Changing a nanobody against a HigA antitoxin, one residue at a time

The target was the HigA family addiction module antitoxin from Parasphingopyxis.

Target sequence: MSNSILAGLQPMHPGEFLRETVLPGLDESMTGIASALGLSRQSLYQIVNEKRPVTPRVALRLAKAFGNSAEFWLDMQARYDLAIEREEDAEGLARVRALAA

Starting nanobody, numbered sequentially along its chain: QVQLVESGGGLVQPGGSLRLSCAASGSNFFLYYGGWYRQAPGKQRELVAHISSAGRTNYADSVKGRFTISRDNAKNTVYLQMNSLKPEDTAVYYCNEIYVLFGGSPSSDDWLYESWGQGTQVTVSS

The predicted pose of the binder on its target:
Amino acid sequence: MSNSILAGLQPMHPGEFLRETVLPGLDESMTGIASALGLSRQSLYQIVNEKRPVTPRVALRLAKAFGNSAEFWLDMQARYDLAIEREEDAEGLARVRALAA
Amino acid sequence: QVQLVESGGGLVQPGGSLRLSCAASGSNFFLYYGGWYRQAPGKQRELVAHISSAGRTNYADSVKGRFTISRDNAKNTVYLQMNSLKPEDTAVYYCNEIYVLFGGSPSSDDWLYESWGQGTQVTVSS
């Protein structure tokens, strides 16, 4: 049910959403945001530059800070990762044999 | 809840232009995706264009090069500029906004929400 809303839309890395949409609306420095999340500044920069995924640990901190669900952040990351992998491994996936039928 | 106000529809001759607007209002939300869909009589609703909160766009093949979707984050408004209109573009156009609520409970099964506009008629006829 929750995934039907996004049908046909390109997945967004959670770091892109944070960088372009969420964080600019805050009146906080990157150092202040990292401190509020309990992350190093380096970790926050790597996430928002899409060099590091949002992990369950980070998702819980984001959910606490913004008052939403950790599942939102993890689902966004998972959808992004799947979209990338489908393109990068398309030939390999075509060779996978069905085992349940 | 996020409420949507559409404007900009009307009657135009072939080759003309219209600009549709969709203003989103509410409290404690971030827009995630915005889009325009259309439905002609007797047909299913179809995607026209969408734009992510980061500004990434996608268009139906039938409108590429003629329509432009854009957003103004300060106004929470998504626009559809429609140029070189054809009779085939005649439809009711619906804006669609997908958004994220914040400041709520951190444990919800549904974390993405959707609102639709009431629809605006675009008629392209000589």

All structures and binding outcomes here were computational predictions, and none was measured.

Trial 1. The starting nanobody served as the first template, the design against which a change was judged. The change was L to Y at position 31, in CDR1, where leucine only grazed target F17 and T21. Looking at this change, the predicted binding verdict was unfavorable, and L31 stayed. Tyrosine made the same marginal contacts, while binder I98 lost its packing against target L6. The larger ring apparently added nothing locally and may have disturbed the fit elsewhere.

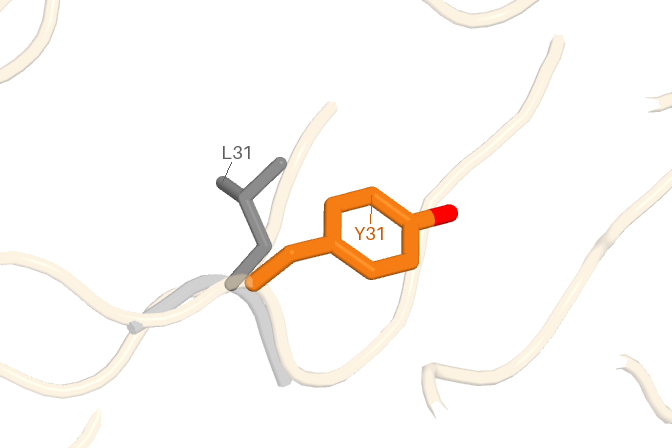
L to Y at position 31, with the old side chain gray and the new one orange; target residues, blue in close-ups, are too distant to appear here. Dashes in these pictures mark polar contacts in a single prediction; the discussion ignores those that don't recur across predictions.

Trial 2. The change was Y to L at position 32, in CDR1, where tyrosine lay against target L6, M12, F17 and M76. The verdict was improved predicted binding, and this variant became the template. Leucine met target F17 and F72, and the neighboring binder Y33 gained contact with target L6. This hydrophobic patch probably suited a compact, nonpolar side chain better than a bulky ring carrying a hydroxyl.

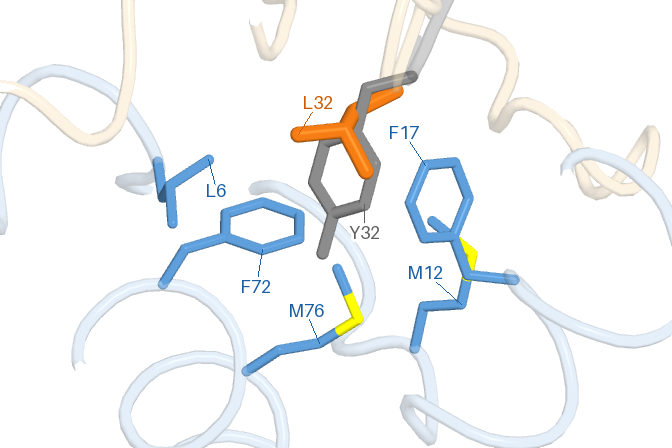
Y to L at position 32, with target L6, M12, F17, F72 and M76.

Trial 3. Next came F to Y at position 30, in CDR1, where phenylalanine rested on target F17, T21 and V22. The complex was predicted to bind less tightly than with the template, so F30 remained. Tyrosine kept only T21. Binder A54 gained a backbone hydrogen bond to target E16, but other contacts disappeared, including the backbone bond from binder G103 to target F66. The added hydroxyl may have been hard to accommodate on this largely nonpolar surface.

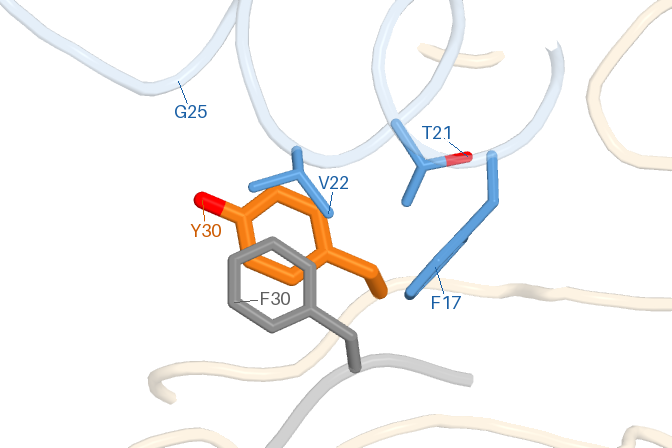
F to Y at position 30, with target F17, T21, V22 and G25.

Trial 4. In CDR2, S to N at position 53 replaced a serine that touched target T21 and formed a hydrogen bond with it. For predicted binding, the change was very harmful, and it was discarded. The nanobody could no longer be placed reliably on the target, leaving no new contacts to interpret. One possibility was that the longer side chain did not fit the available space.

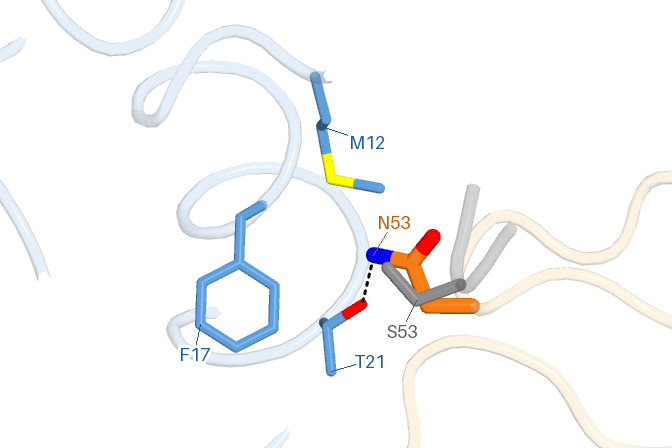
S to N at position 53, with target M12, F17 and T21.

Trial 5. The change was L to F at position 101, a CDR3 residue that just brushed target G67 and N68. Here the computed binding verdict was neutral, and the template kept L101. Phenylalanine touched the same residues just as lightly, suggesting that this side chain lay too far toward the edge for a ring to matter.

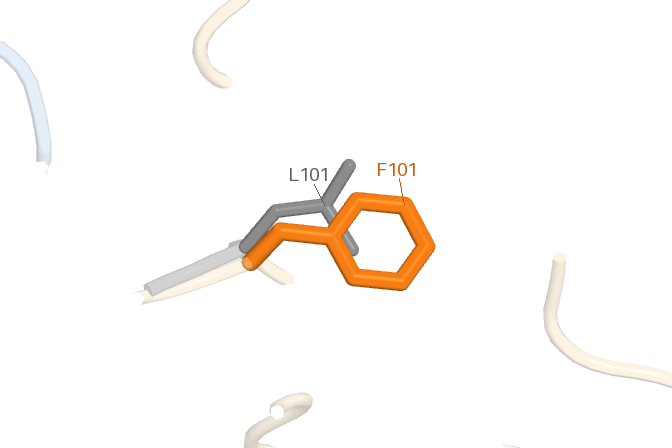
L to F at position 101, with no target residue near enough to draw.

Trial 6. Back in CDR2, S to P at position 53 removed the serine and its hydrogen bond to target T21. The predicted verdict was improved binding, and the template now carried both L32 and P53. Proline nestled against target M12, E16, E20 and T21. Binder S52 and the backbone of binder A54 gained hydrogen bonds to target E16, and binder framework residue N73 gained one to the backbone of target E20, although binder L32 lost contact with target F72. The compact ring probably filled the space while holding the loop in a shape that let its neighbors bond.

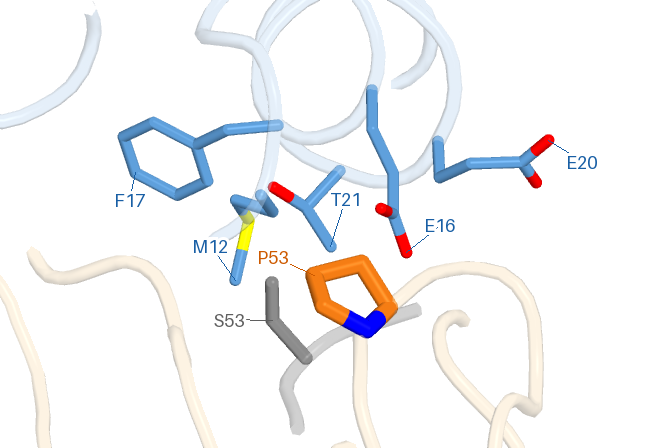
S to P at position 53, with target M12, E16, F17, E20 and T21.

Trial 7. The change was G to S at position 104, in CDR3, where glycine shared a backbone hydrogen bond with target G67. The variant was predicted to bind about as tightly as the template and was not adopted. Serine only skimmed G67, and binder W111 lost contact with target S69. These particular contacts seemed to contribute little.

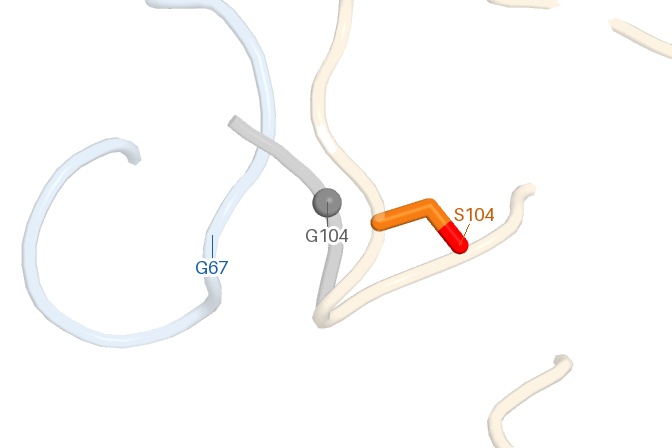
G to S at position 104, with target G67.

Trial 8. Further along CDR3, W to S at position 111 replaced a tryptophan lying against target N68 and S69. For modelled binding, this was very harmful, and W111 stayed. Serine found no stable contact, and the nanobody shifted on the target. Binder L47 and H50 now reached target I5, but binder Y33, I98 and V100 lost contact with target L6, I5 and F17, respectively. The large indole may have braced CDR3 and helped set the orientation of the whole binder.

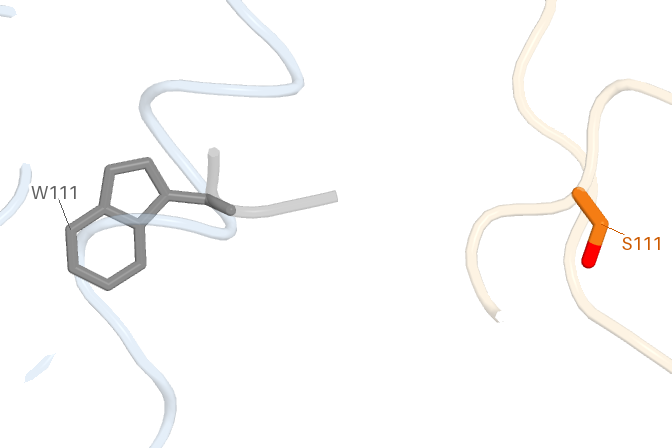
W to S at position 111, with the earlier binder overlaid on the variant's pose and no target residue near enough to draw.

Trial 9. The change was E to L at position 114, in CDR3, where glutamate leaned on target I5. Looking at this change, the predicted binding verdict was neutral, so E114 was retained. Leucine made the same contact. The carbon portion of either side chain was probably enough for I5, with the charge mattering little.

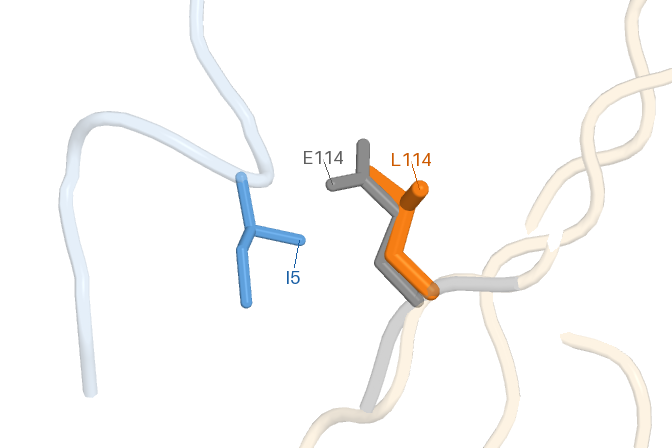
E to L at position 114, with target I5.

Trial 10. Next was A to H at position 54, in CDR2. Alanine sat against target E16 and E20, with a backbone hydrogen bond to E16. The verdict was greatly reduced predicted binding, and A54 stayed. No dependable arrangement of the complex emerged. With the loop backbone so close to the target helix, there was probably too little room for an imidazole ring.

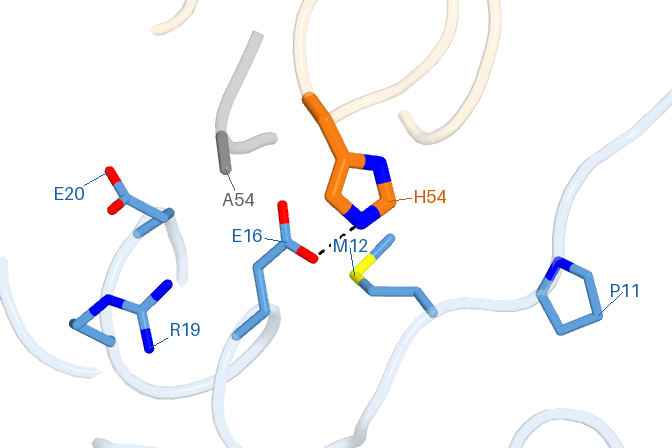
A to H at position 54, with target P11, M12, E16, R19 and E20.

Trial 11. The change was P to M at position 53, where the CDR2 proline touched target M12, E16, E20 and T21. The variant was predicted to bind far less tightly than the template, which kept P53. Its placement on the target was uncertain. Since polar asparagine and nonpolar methionine both fared badly where serine and proline fitted, size and loop shape seemed to matter more than polarity.

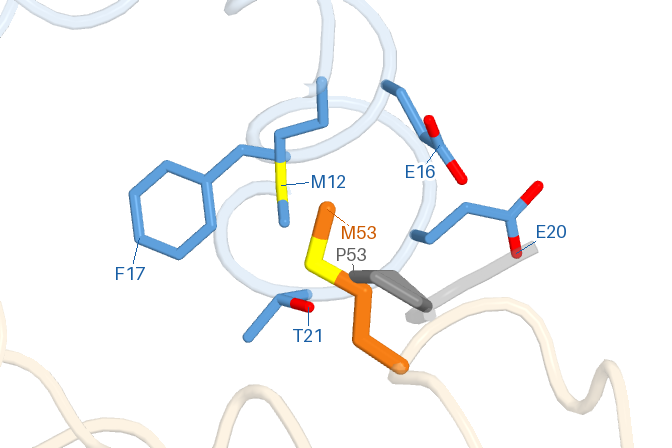
P to M at position 53, with target M12, E16, F17, E20 and T21.

Trial 12. Near the start of CDR3, I to W at position 98 replaced an isoleucine in contact with target I5 and L6. For predicted binding, the change was harmful, and I98 remained. Tryptophan reached I5 but missed L6. Its broad, flat ring probably matched these branched side chains less well, despite offering more hydrophobic surface.

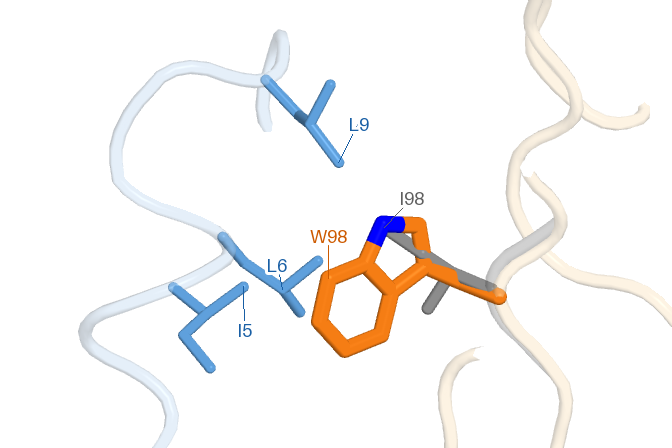
I to W at position 98, with target I5, L6 and L9.

Trial 13. The change was L to Q at position 32, where the CDR1 leucine now lay against target M12, F17 and M76. The computed binding verdict was strongly unfavorable, and L32 was kept. Glutamine held M12 and F17 but lost M76, and the nanobody moved. New contacts formed with target I5 and E71, while binder Y33 lost target L6 and M12, and binder S52 lost its bond to target E16. Glutamine is close to leucine in size, so the likely cost was burying a polar amide in a hydrophobic patch.

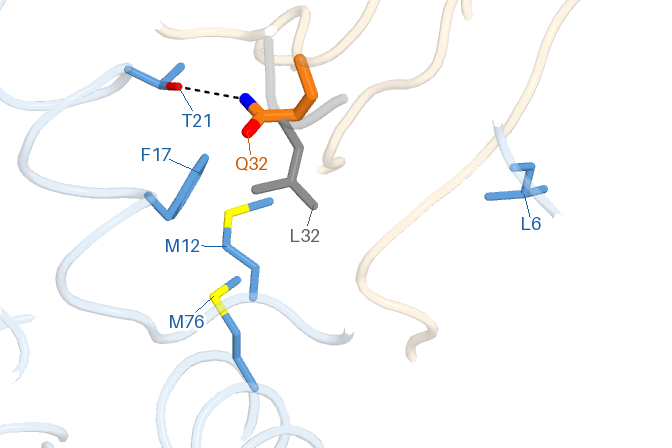
L to Q at position 32, with target L6, M12, F17, T21 and M76.

Trial 14. In CDR3, F to P at position 102 replaced a ring seated among target F17, V22, F66, N68 and W73. The predicted verdict was sharply reduced binding, and F102 stayed. The modelled complex was too uncertain to yield contacts. Proline probably could not fill this largely aromatic pocket, and it may also have bent the loop.

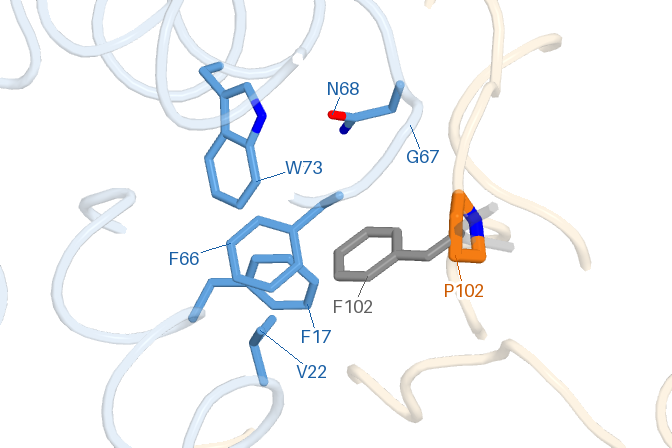
F to P at position 102, with target F17, V22, F66, G67, N68 and W73.

Trial 15. The change F to H at position 102 replaced the same phenylalanine, in the pocket lined by target F17, F66 and W73. The variant was expected to bind far less tightly than the template and was set aside. Again, no reliable placement emerged. Histidine kept a flat aromatic ring, but a smaller and more polar one, suggesting that the pocket needed hydrophobic bulk as well as shape.

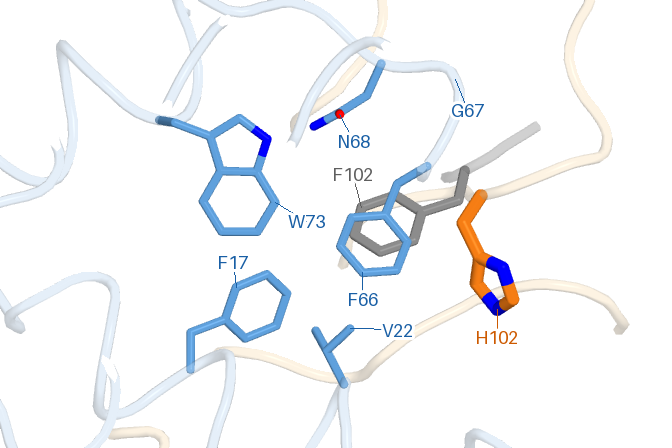
F to H at position 102, overlaid on the template's pose, with target F17, V22, F66, G67, N68 and W73.

Trial 16. The change was Y to E at position 33, in CDR1. Tyrosine covered target L6, L9 and M12 and formed a hydrogen bond with the backbone of target Q10. For predicted binding, the change was very harmful, and Y33 remained. The variant had no trustworthy position on the target. Glutamate probably gave up the ring's packing while bringing a charge to a nonpolar surface.

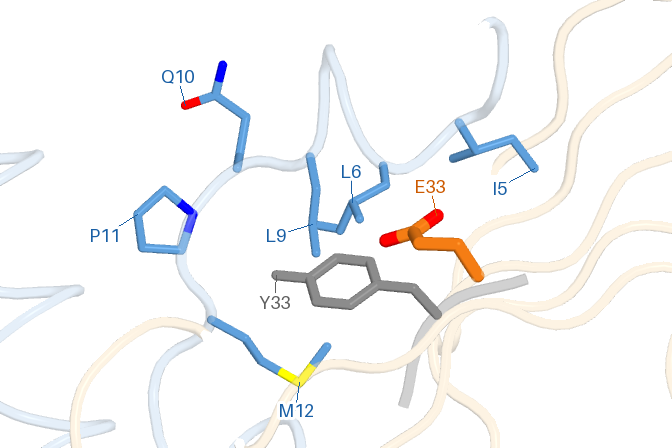
Y to E at position 33, with target I5, L6, L9, Q10, P11 and M12.

Trial 17. Next came G to A at position 103, in CDR3, where the glycine backbone formed hydrogen bonds with the backbones of target F66 and G67. Looking at this change, the modelled binding verdict was neutral, and G103 stayed. Alanine preserved the bond to G67 but lost the one to F66. The loop evidently tolerated a methyl group at little cost.

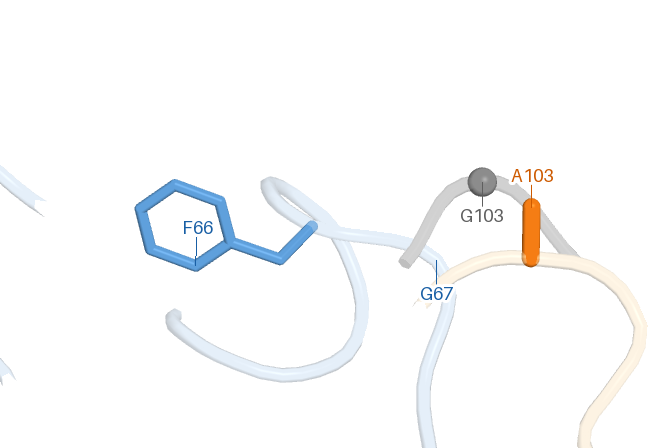
G to A at position 103, with target F66 and G67.

Trial 18. The change was S to D at position 52, in CDR2, where serine formed a hydrogen bond with target E16. The verdict was greatly reduced predicted binding, and S52 was retained. Aspartate lost that bond and lay against target M12 instead. Among other rearrangements, binder L32 and Y33 lost M12, and binder P53 lost E16. The likely cause was replacing a hydrogen bond donor with a negative charge that repelled E16.

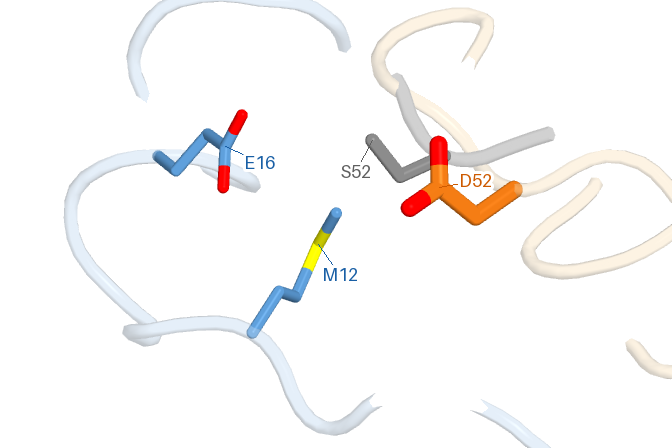
S to D at position 52, with target M12 and E16.

The best design carried Y to L at position 32 and S to P at position 53. It was predicted to bind far better than the starting nanobody, although confidence in its modelled interface was only moderate.

Final sequence: QVQLVESGGGLVQPGGSLRLSCAASGSNFFLLYGGWYRQAPGKQRELVAHISPAGRTNYADSVKGRFTISRDNAKNTVYLQMNSLKPEDTAVYYCNEIYVLFGGSPSSDDWLYESWGQGTQVTVSS

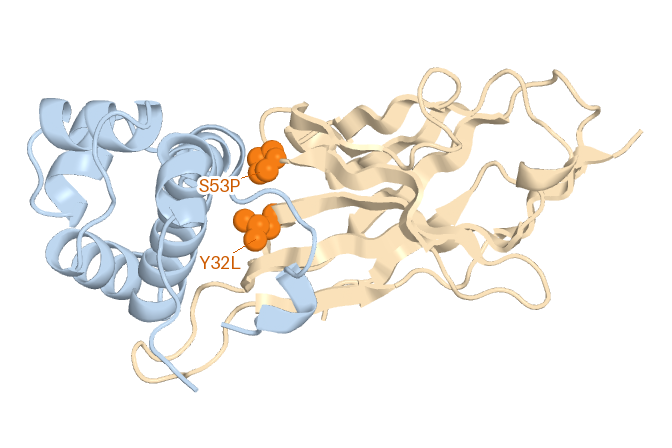
The final complex, with the target pale blue, the binder pale orange and the changed side chains, L32 and P53, as orange spheres.

Overall, the predictions favored well-fitted nonpolar side chains over the target's hydrophobic face. On the binder, that meant phenylalanine at 30 against target F17, T21 and V22, leucine at 32 against target M12, F17 and M76, and isoleucine at 98 against target I5 and L6. They also favored keeping the binder's aromatic anchors: Y33 beside target L9 and M12, F102 in the pocket by target F66 and W73, and W111 over target N68 and S69. Along the acidic stretch at target E16 and E20, they preferred a compact CDR2, with a small hydrogen bond donor at 52, proline at 53 and alanine at 54.

The predictions argued against polar or charged replacements in the hydrophobic contacts, a small residue at binder position 111, extra bulk at 31, 53, 54 or 98, and a negative charge beside target E16. Binder positions 101, 103, 104 and 114 each tolerated the one change tried there, without any predicted gain.